Researcher: The target is the RGS domain of the probable inactive serine/threonine-protein kinase roco10 from Dictyostelium discoideum: MVVLNNKQSTTYKAFYTHMQSEFNEENLMFYEAIKTFKSLPNQTPDDREIIKIQSKKIYQVFIGENAPKEINLPFLLKKELKNKIDFPDGPSVTVFNDTLTFVISSIEDSFHRFKFTVPTTNKNG

The starting nanobody is: EVQLLESGGGLVQPGGSLRLSCAASGFPLILFAMSWVRQAPGKGPEWVSGIDVFDGSTYYADSVQGRFTISRDNSKNTLYLQMNSLRAEDTAVYYCARYNLLTLPPPGNLRYISSRGQGTLVTVSS

Predicted starting complex, target first:
């Protein structure tokens, strides 16, 4: 979704508010968290440790038991994520890609509803 | 565009109080680890305080522990620093800083700061 690539836009802010009105902002929060996570540098041992810490925080907040911003994921996907995150060397920055694909479907459904409330620009894209 | 606009600095007597504000735009404040960083004239930057995403766990440099309180108001997308019992050594330009992280790195770590404001000057002088 093109609007998710420009967080400064008025349209992005309106969409975020729309997601809040549907009580579905956790999926958008997760999407933004994964974008940040995937951008993390991996040049030094300190960078590796930060990736481990950030991946565990993402899991704690969005996925694990008692997650305060729990997203709706199948149990098997949660279990697979936990195993990868708990690897001694930590996960790659791509560890959440399959989860992100699942969450994007939910965001796209909400975006379709949002588009009925906002004029679209006349552009092929 | 990510923007951070600090305010609330000024001249205050030792023992006094100030509250700094940082209005954030272009990103939701709740999704990023945030800190206050200060820089005294001729000195390097010094991490002061940080707040973690979501659960709002807060952390403080030893020099300010018990005197300063970091907080945020997610509905206003604004970060605050309440500074009490101010001392001359607290004189500095105070910057609101966003990390490109969801949770703070080890305390005092300034690596991964992706944005900061222009700062607000706090002068503690009799």
């Amino acid at each position: 979704m093109v609007v998710l690539n420009n967080k400064q836009s008025t349209t992005y802010k309106a969409f975020y508010t729309h997601m809040q009105s549907e009580f579905n902002e956790e999926n958008l929060m997760f999407y933004e968290a994964i974008k940040t996570f995937k951008s993390l540098p991996n040049q030094t041992p300190d960078d590796r440790e930060i990736i481990k810490i950030q991946s565990k925080k993402i899991y704690q907040v969005f996925i694990g038991e008692n997650a305060p911003k729990e997203i709706n994921l199948p149990f098997l996907l949660k279990k697979e994520l936990k195993n990868k995150i708990d690897f001694p060397d930590g996960p790659s920055v791509t560890v959440f890609n399959d989860t992100l694909t699942f969450v994007i479907s939910s965001i796209e459904d909400s975006f379709h509803r949002f588009k009925f409330t906002v004029p679209t620009t006349n552009k092929n894209g | 565009e990510v923007q951070l606009l600090e305010s609330g600095g000024g001249l205050v007597q030792p023992g006094g109080s100030l509250r700094l504000s940082c209005a954030a735009s272009g990103f939701p404040l709740i999704l990023f680890a945030m800190s206050w960083v200060r820089q005294a004239p001729g000195k390097g930057p010094e991490w002061v305080s940080g707040i973690d995403v979501f659960d709002g766990s807060t952390y403080y440099a030893d020099s300010v522990q018990g005197r300063f309180t970091i907080s945020r108001d997610n509905s206003k997308n604004t970060l605050y620093l309440q500074m009490n019992s101010l001392r001359a050594e607290d004189t500095a330009v105070y910057y609101c800083a966003r990390y490109n992280l969801l949770t703070l790195p080890p305390p005092g770590n300034l690596r991964y700061i992706s944005s900061r404001g222009q700062g607000t000057l706090v002068t503690v002088s009799s």

Modeller: All structures and effects on binding here are computer predictions, not measurements.

Researcher: With residues numbered sequentially along each chain, the first swap is L to H at binder position 31, in CDR1. What happens?

Modeller: It ranks about the same, so the start remains our baseline. L31 lies against target M29 and E32, while histidine keeps only E32. Binder I30 also leaves M29, suggesting that these contacts with the methionine contribute little.

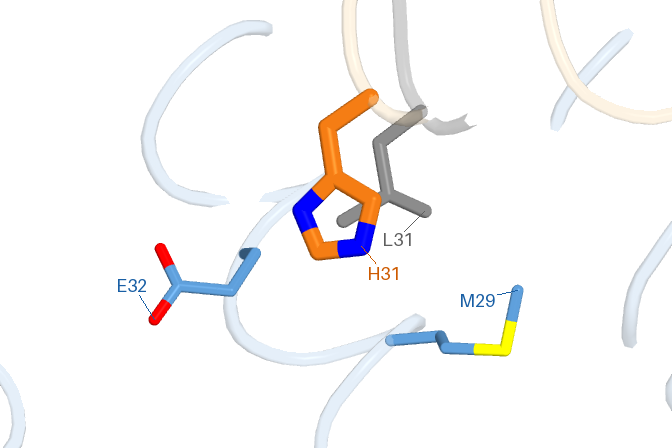
L to H at position 31, with the old side chain gray, the new one orange, and target M29 and E32 blue. Each close-up shows one of several predicted models, with close polar atoms joined by dashes; the discussion ignores those that don't recur across predictions.

Researcher: What about L to H at position 101, in CDR3?

Modeller: That ranks worse and is dropped. Leucine rests against target Q54, but the histidine variant cannot be placed reliably. A polar ring may suit this spot less than an aliphatic chain.

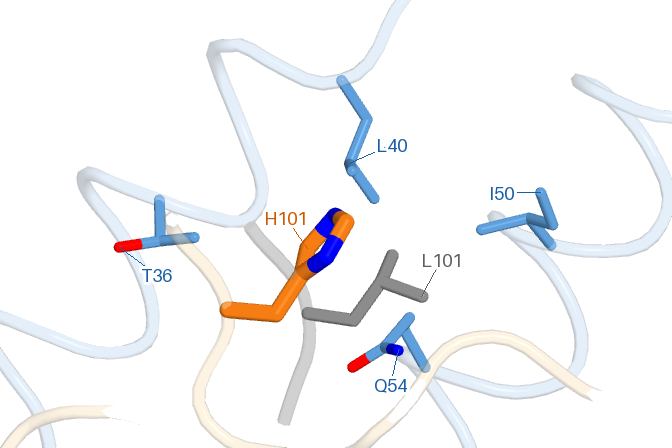
L to H at position 101, with target T36, L40, I50 and Q54.

Researcher: And T to D at position 103 with R to K at position 111, both in CDR3?

Modeller: The pair ranks far lower, so neither stays. T103 makes a backbone hydrogen bond to target Q54 and touches K57, while R111 forms a salt bridge with target D47. The variant's pose is uncertain, and either the added negative charge or the shorter cation could be responsible.

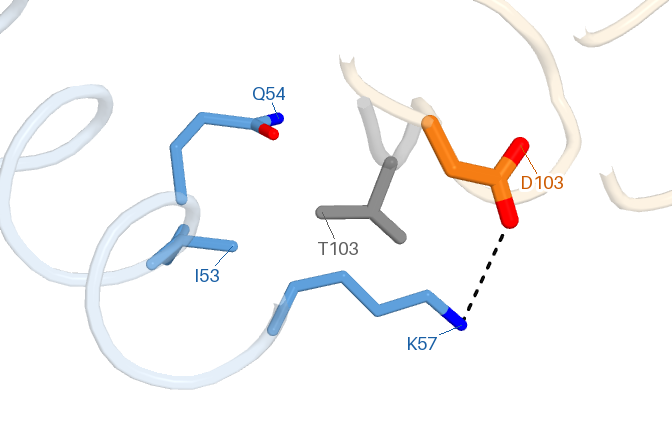
T to D at position 103, with target I53, Q54 and K57.

Researcher: How does F to D at position 54, in CDR2, fare?

Modeller: It ranks level with the baseline, which keeps F54. The ring contacts target M29, V61 and F62. Aspartate retains V61 and forms a salt bridge with target K57, which may offset the lost hydrophobic packing.

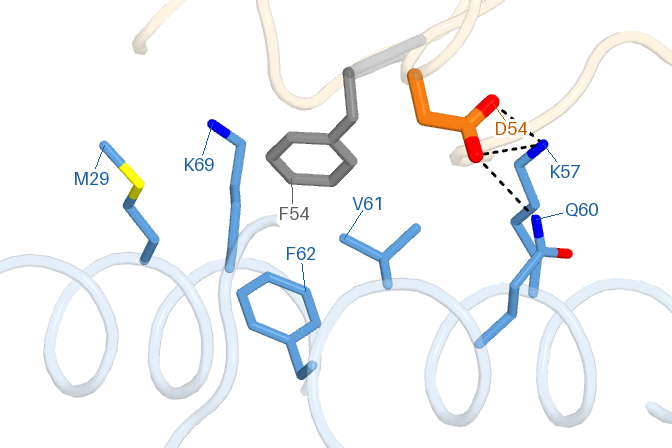
F to D at position 54, with target M29, K57, V61 and F62.

Researcher: What does G to A at position 26, in CDR1, do?

Modeller: Predicted binding is essentially unchanged, and glycine stays. Glycine only grazes target K7 and Q8, and alanine K7 and S9, so the added methyl seems to have little to engage.

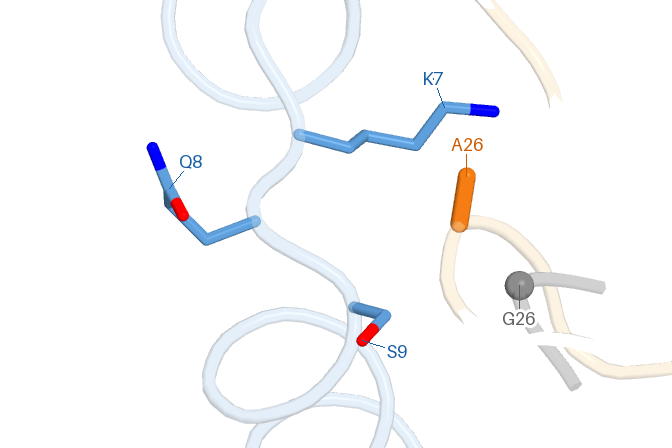
G to A at position 26, with target K7, Q8 and S9.

Researcher: This step combines N to S at position 100 and Y to R at position 112, in CDR3.

Modeller: It is predicted to diminish binding greatly and is discarded. N100 hydrogen-bonds to target S39, while Y112 sits against target P41 and I50 and hydrogen-bonds to D47. No dependable pose emerges for the variant. Losing the aromatic packing is a plausible cause, but the swaps are not separated.

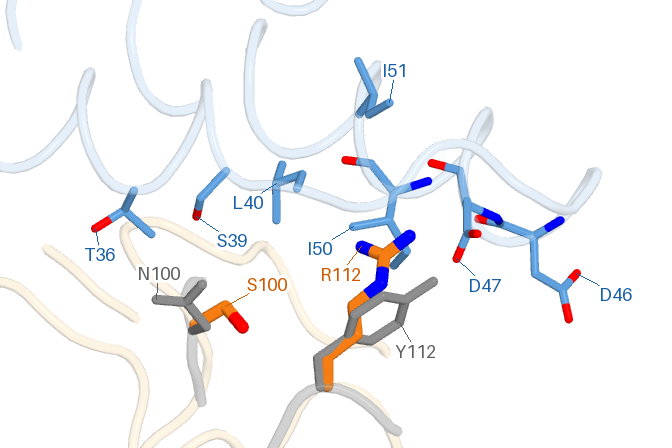
N to S at position 100 and Y to R at position 112, overlaid on the baseline pose, with target S39, D47 and I50.

Researcher: What about F to R at position 32, in CDR1, with L to D at position 102, in CDR3?

Modeller: That ranks far worse, and the baseline stands. F32 only skims target K7 and T36, but L102 nestles among target A33, T36 and I58, with a backbone hydrogen bond to Q54. The variant's placement is unclear. Burying a charge in that largely nonpolar patch would probably be costly, though the arginine may also matter.

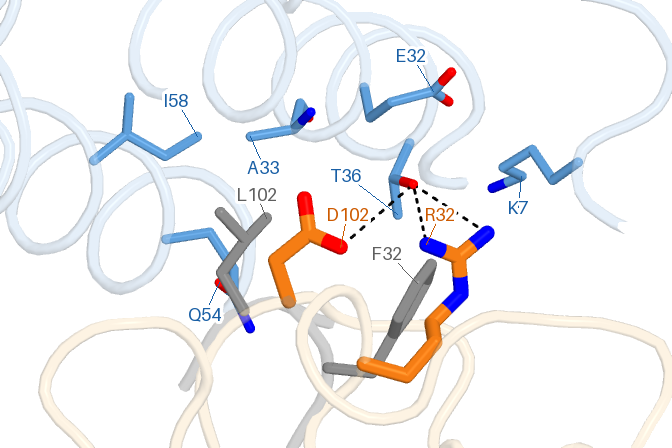
F to R at position 32 and L to D at position 102, with target K7, A33, T36, Q54 and I58.

Researcher: And G to L at position 26 with L to Q at position 31?

Modeller: The ranking hardly moves, so neither is kept. L26 gains packing and a backbone hydrogen bond with target Q8, while Q31 only brushes target M29 and E32, where leucine sits closely. Gain and loss may cancel, or both may be minor.

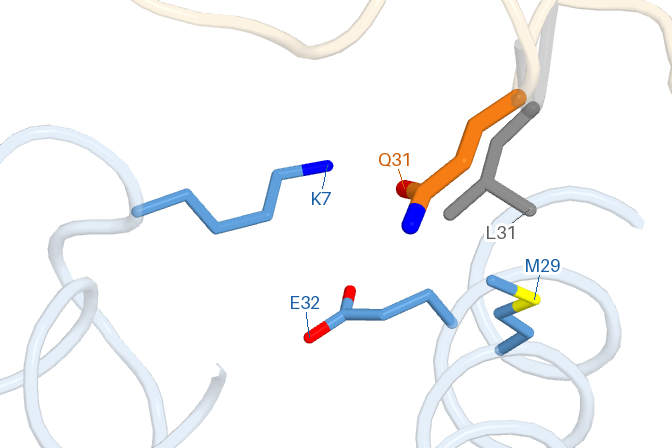
L to Q at position 31, with target K7, M29 and E32.

Researcher: How about T to Y at position 103?

Modeller: It ranks about equally, and threonine stays. Tyrosine preserves the backbone hydrogen bond to target Q54 and the contact with K57, adding some packing against Q54. A backbone bond needs no particular side chain, which may explain the tolerance.

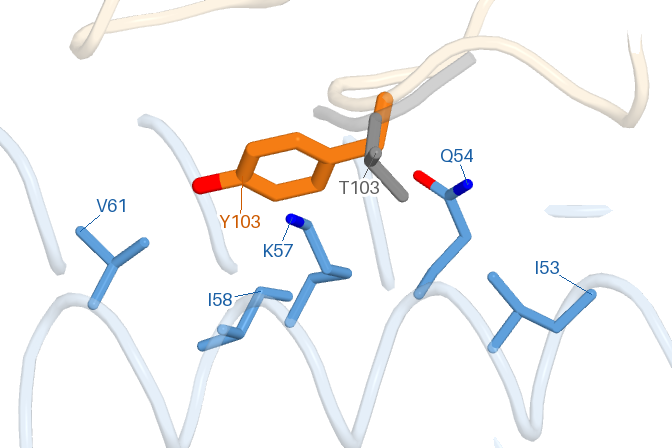
T to Y at position 103, with target I53, Q54, K57, I58 and V61.

Researcher: What follows from I to S at position 30, in CDR1?

Modeller: No real change in binding is predicted, so I30 remains. Serine nearly loses isoleucine's contact with target M29, again suggesting that this contact is dispensable.

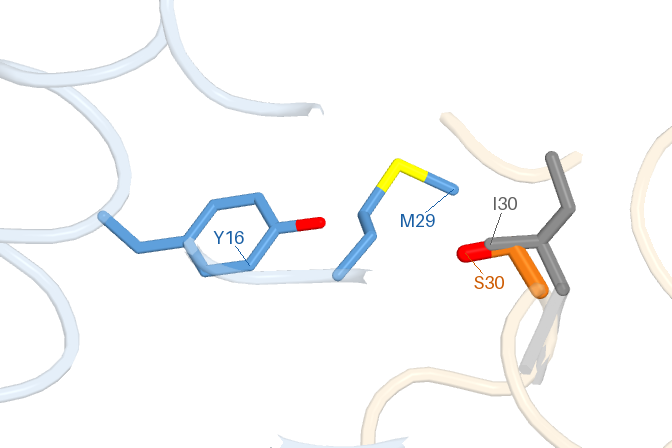
I to S at position 30, with target Y16 and M29.

Researcher: And P to L at position 28, in the same loop?

Modeller: This is predicted to boost binding and becomes the baseline. Proline has no consistent target contact, whereas leucine reaches Y16 on a target helix. Covering that ring with a nonpolar side chain probably helps, and removing proline may also free the loop.

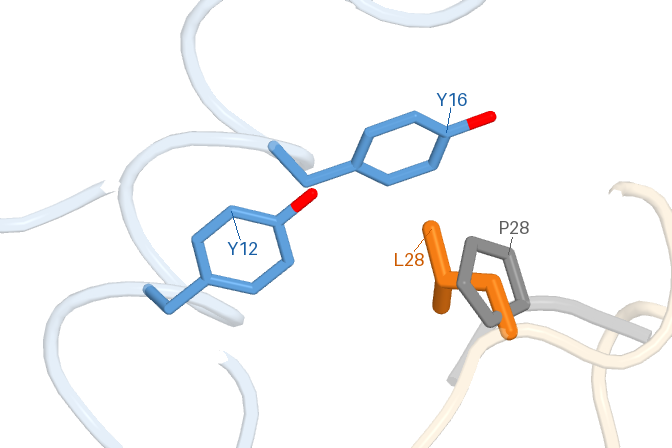
P to L at position 28, with target Y12 and Y16.

Researcher: What does L to F at position 31 do?

Modeller: It ranks higher and is carried forward. Phenylalanine keeps leucine's contacts with target M29 and E32 and adds target Y12, Y16 and L28. Binder L28 also gains target Y12 and K13, and binder I30 gains Y16. The large ring appears to fill a hydrophobic patch that leucine, histidine and glutamine do not reach, although the latter two appear only alongside binder P28.

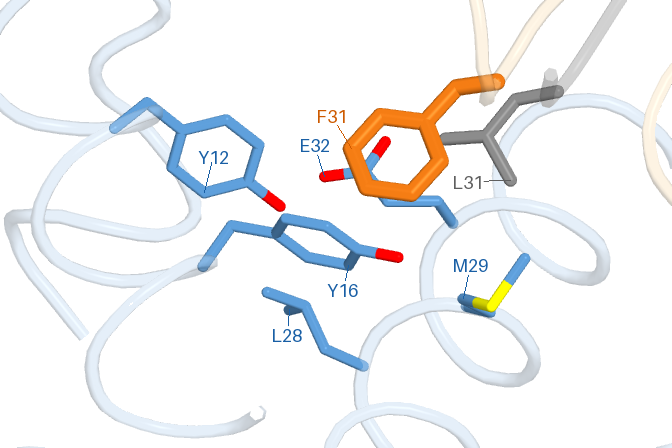
L to F at position 31, with target Y12, Y16, L28, M29 and E32.

Researcher: This step pairs F to K at position 31 with Y to W at position 112.

Modeller: It ranks lower and is set aside. Lysine gives up the phenylalanine's packing and merely grazes target E32, while binder L28 and I30 lose their added contacts. Tryptophan still covers target P41 and I50, but hydrogen-bonds to D46 instead of D47. The CDR1 losses look the likelier cause, though neither swap is isolated.

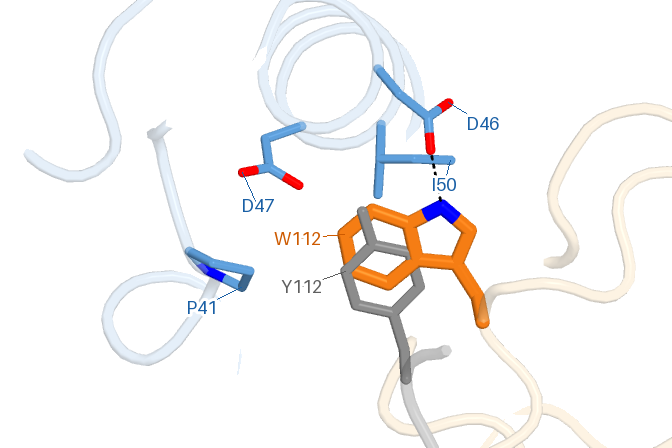
Y to W at position 112, with target P41, D46, D47 and I50.

Researcher: How does L to F at position 101 fare?

Modeller: It is predicted to diminish binding, so leucine stays. Phenylalanine keeps target Q54 and adds L40 and I50, so the contacts don't explain the result. Since histidine also ranks worse, rings may fit poorly here.

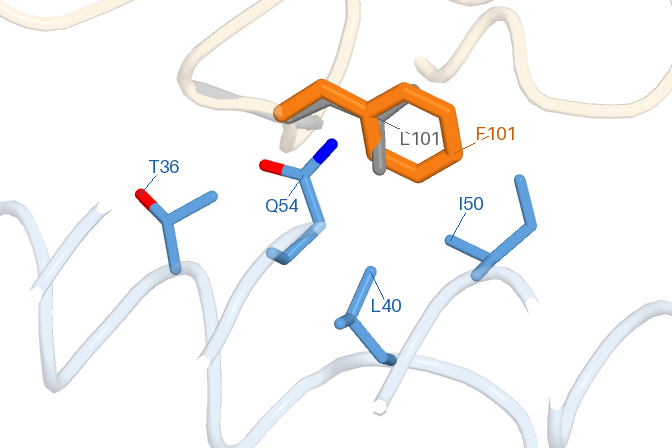
L to F at position 101, with target T36, L40, I50 and Q54.

Researcher: What about N to L at position 100 with P to V at position 105, both in CDR3?

Modeller: Together they rank far better and form the new baseline. L100 trades the hydrogen bond to target S39 for glancing contact with T36, S39, L40 and P41. P105 brushes target I50, and V105 brushes I53. Such light contacts don't account for the gain. Loop shape may matter, but neither swap can be credited alone.

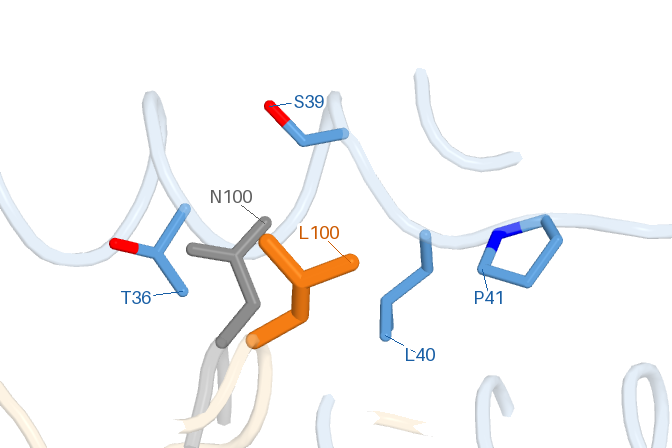
N to L at position 100, with target T36, S39, L40 and P41.

Researcher: And Y to D at position 99, in CDR3?

Modeller: It ranks much the same and is not adopted. Tyrosine has no lasting target contact and aspartate scarcely reaches target T36, consistent with a peripheral position.

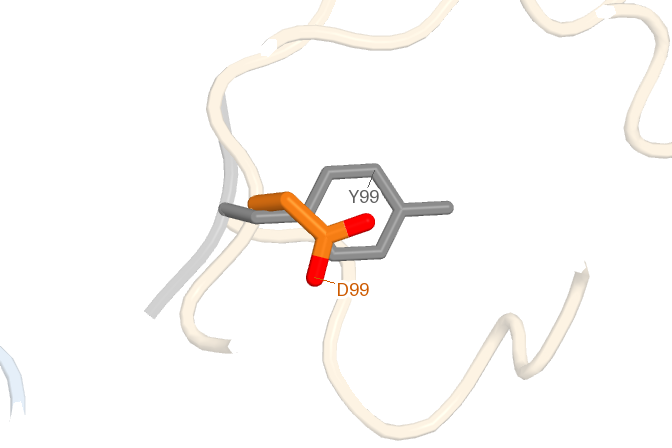
Y to D at position 99, with no target residue near enough to show.

Researcher: Which design ranks best overall?

Modeller: The one with P to L at position 28, L to F at position 31, N to L at position 100 and P to V at position 105. It ranks far higher than the start, with a confidently predicted interface: EVQLLESGGGLVQPGGSLRLSCAASGFLLIFFAMSWVRQAPGKGPEWVSGIDVFDGSTYYADSVQGRFTISRDNSKNTLYLQMNSLRAEDTAVYYCARYLLLTLVPPGNLRYISSRGQGTLVTVSS

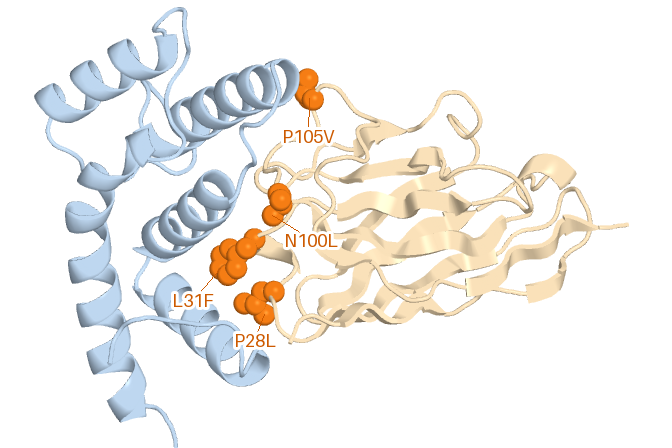
The final complex, with the target pale blue, the binder pale orange and side chains that differ from the start as orange spheres.

Researcher: What does this target want from a binder?

Modeller: The predictions favor hydrophobic CDR1 side chains against target Y12 and Y16, with leucine at 28 and phenylalanine at 31. In CDR3, they favor L101 beside target Q54, and L100 with V105 as a pair.

They also favor retaining binder L102 against target A33, T36 and I58, backbone hydrogen bonds from 102 and 103 to target Q54, R111 opposite target D47, and Y112 over target P41 and I50, though that evidence comes from contacts and paired swaps. Position 54 tolerates aspartate, and 103 tyrosine.

The predictions argue against histidine or phenylalanine at 101 and, less certainly, against aspartate at 102 or 103, lysine at 31 and arginine at 112.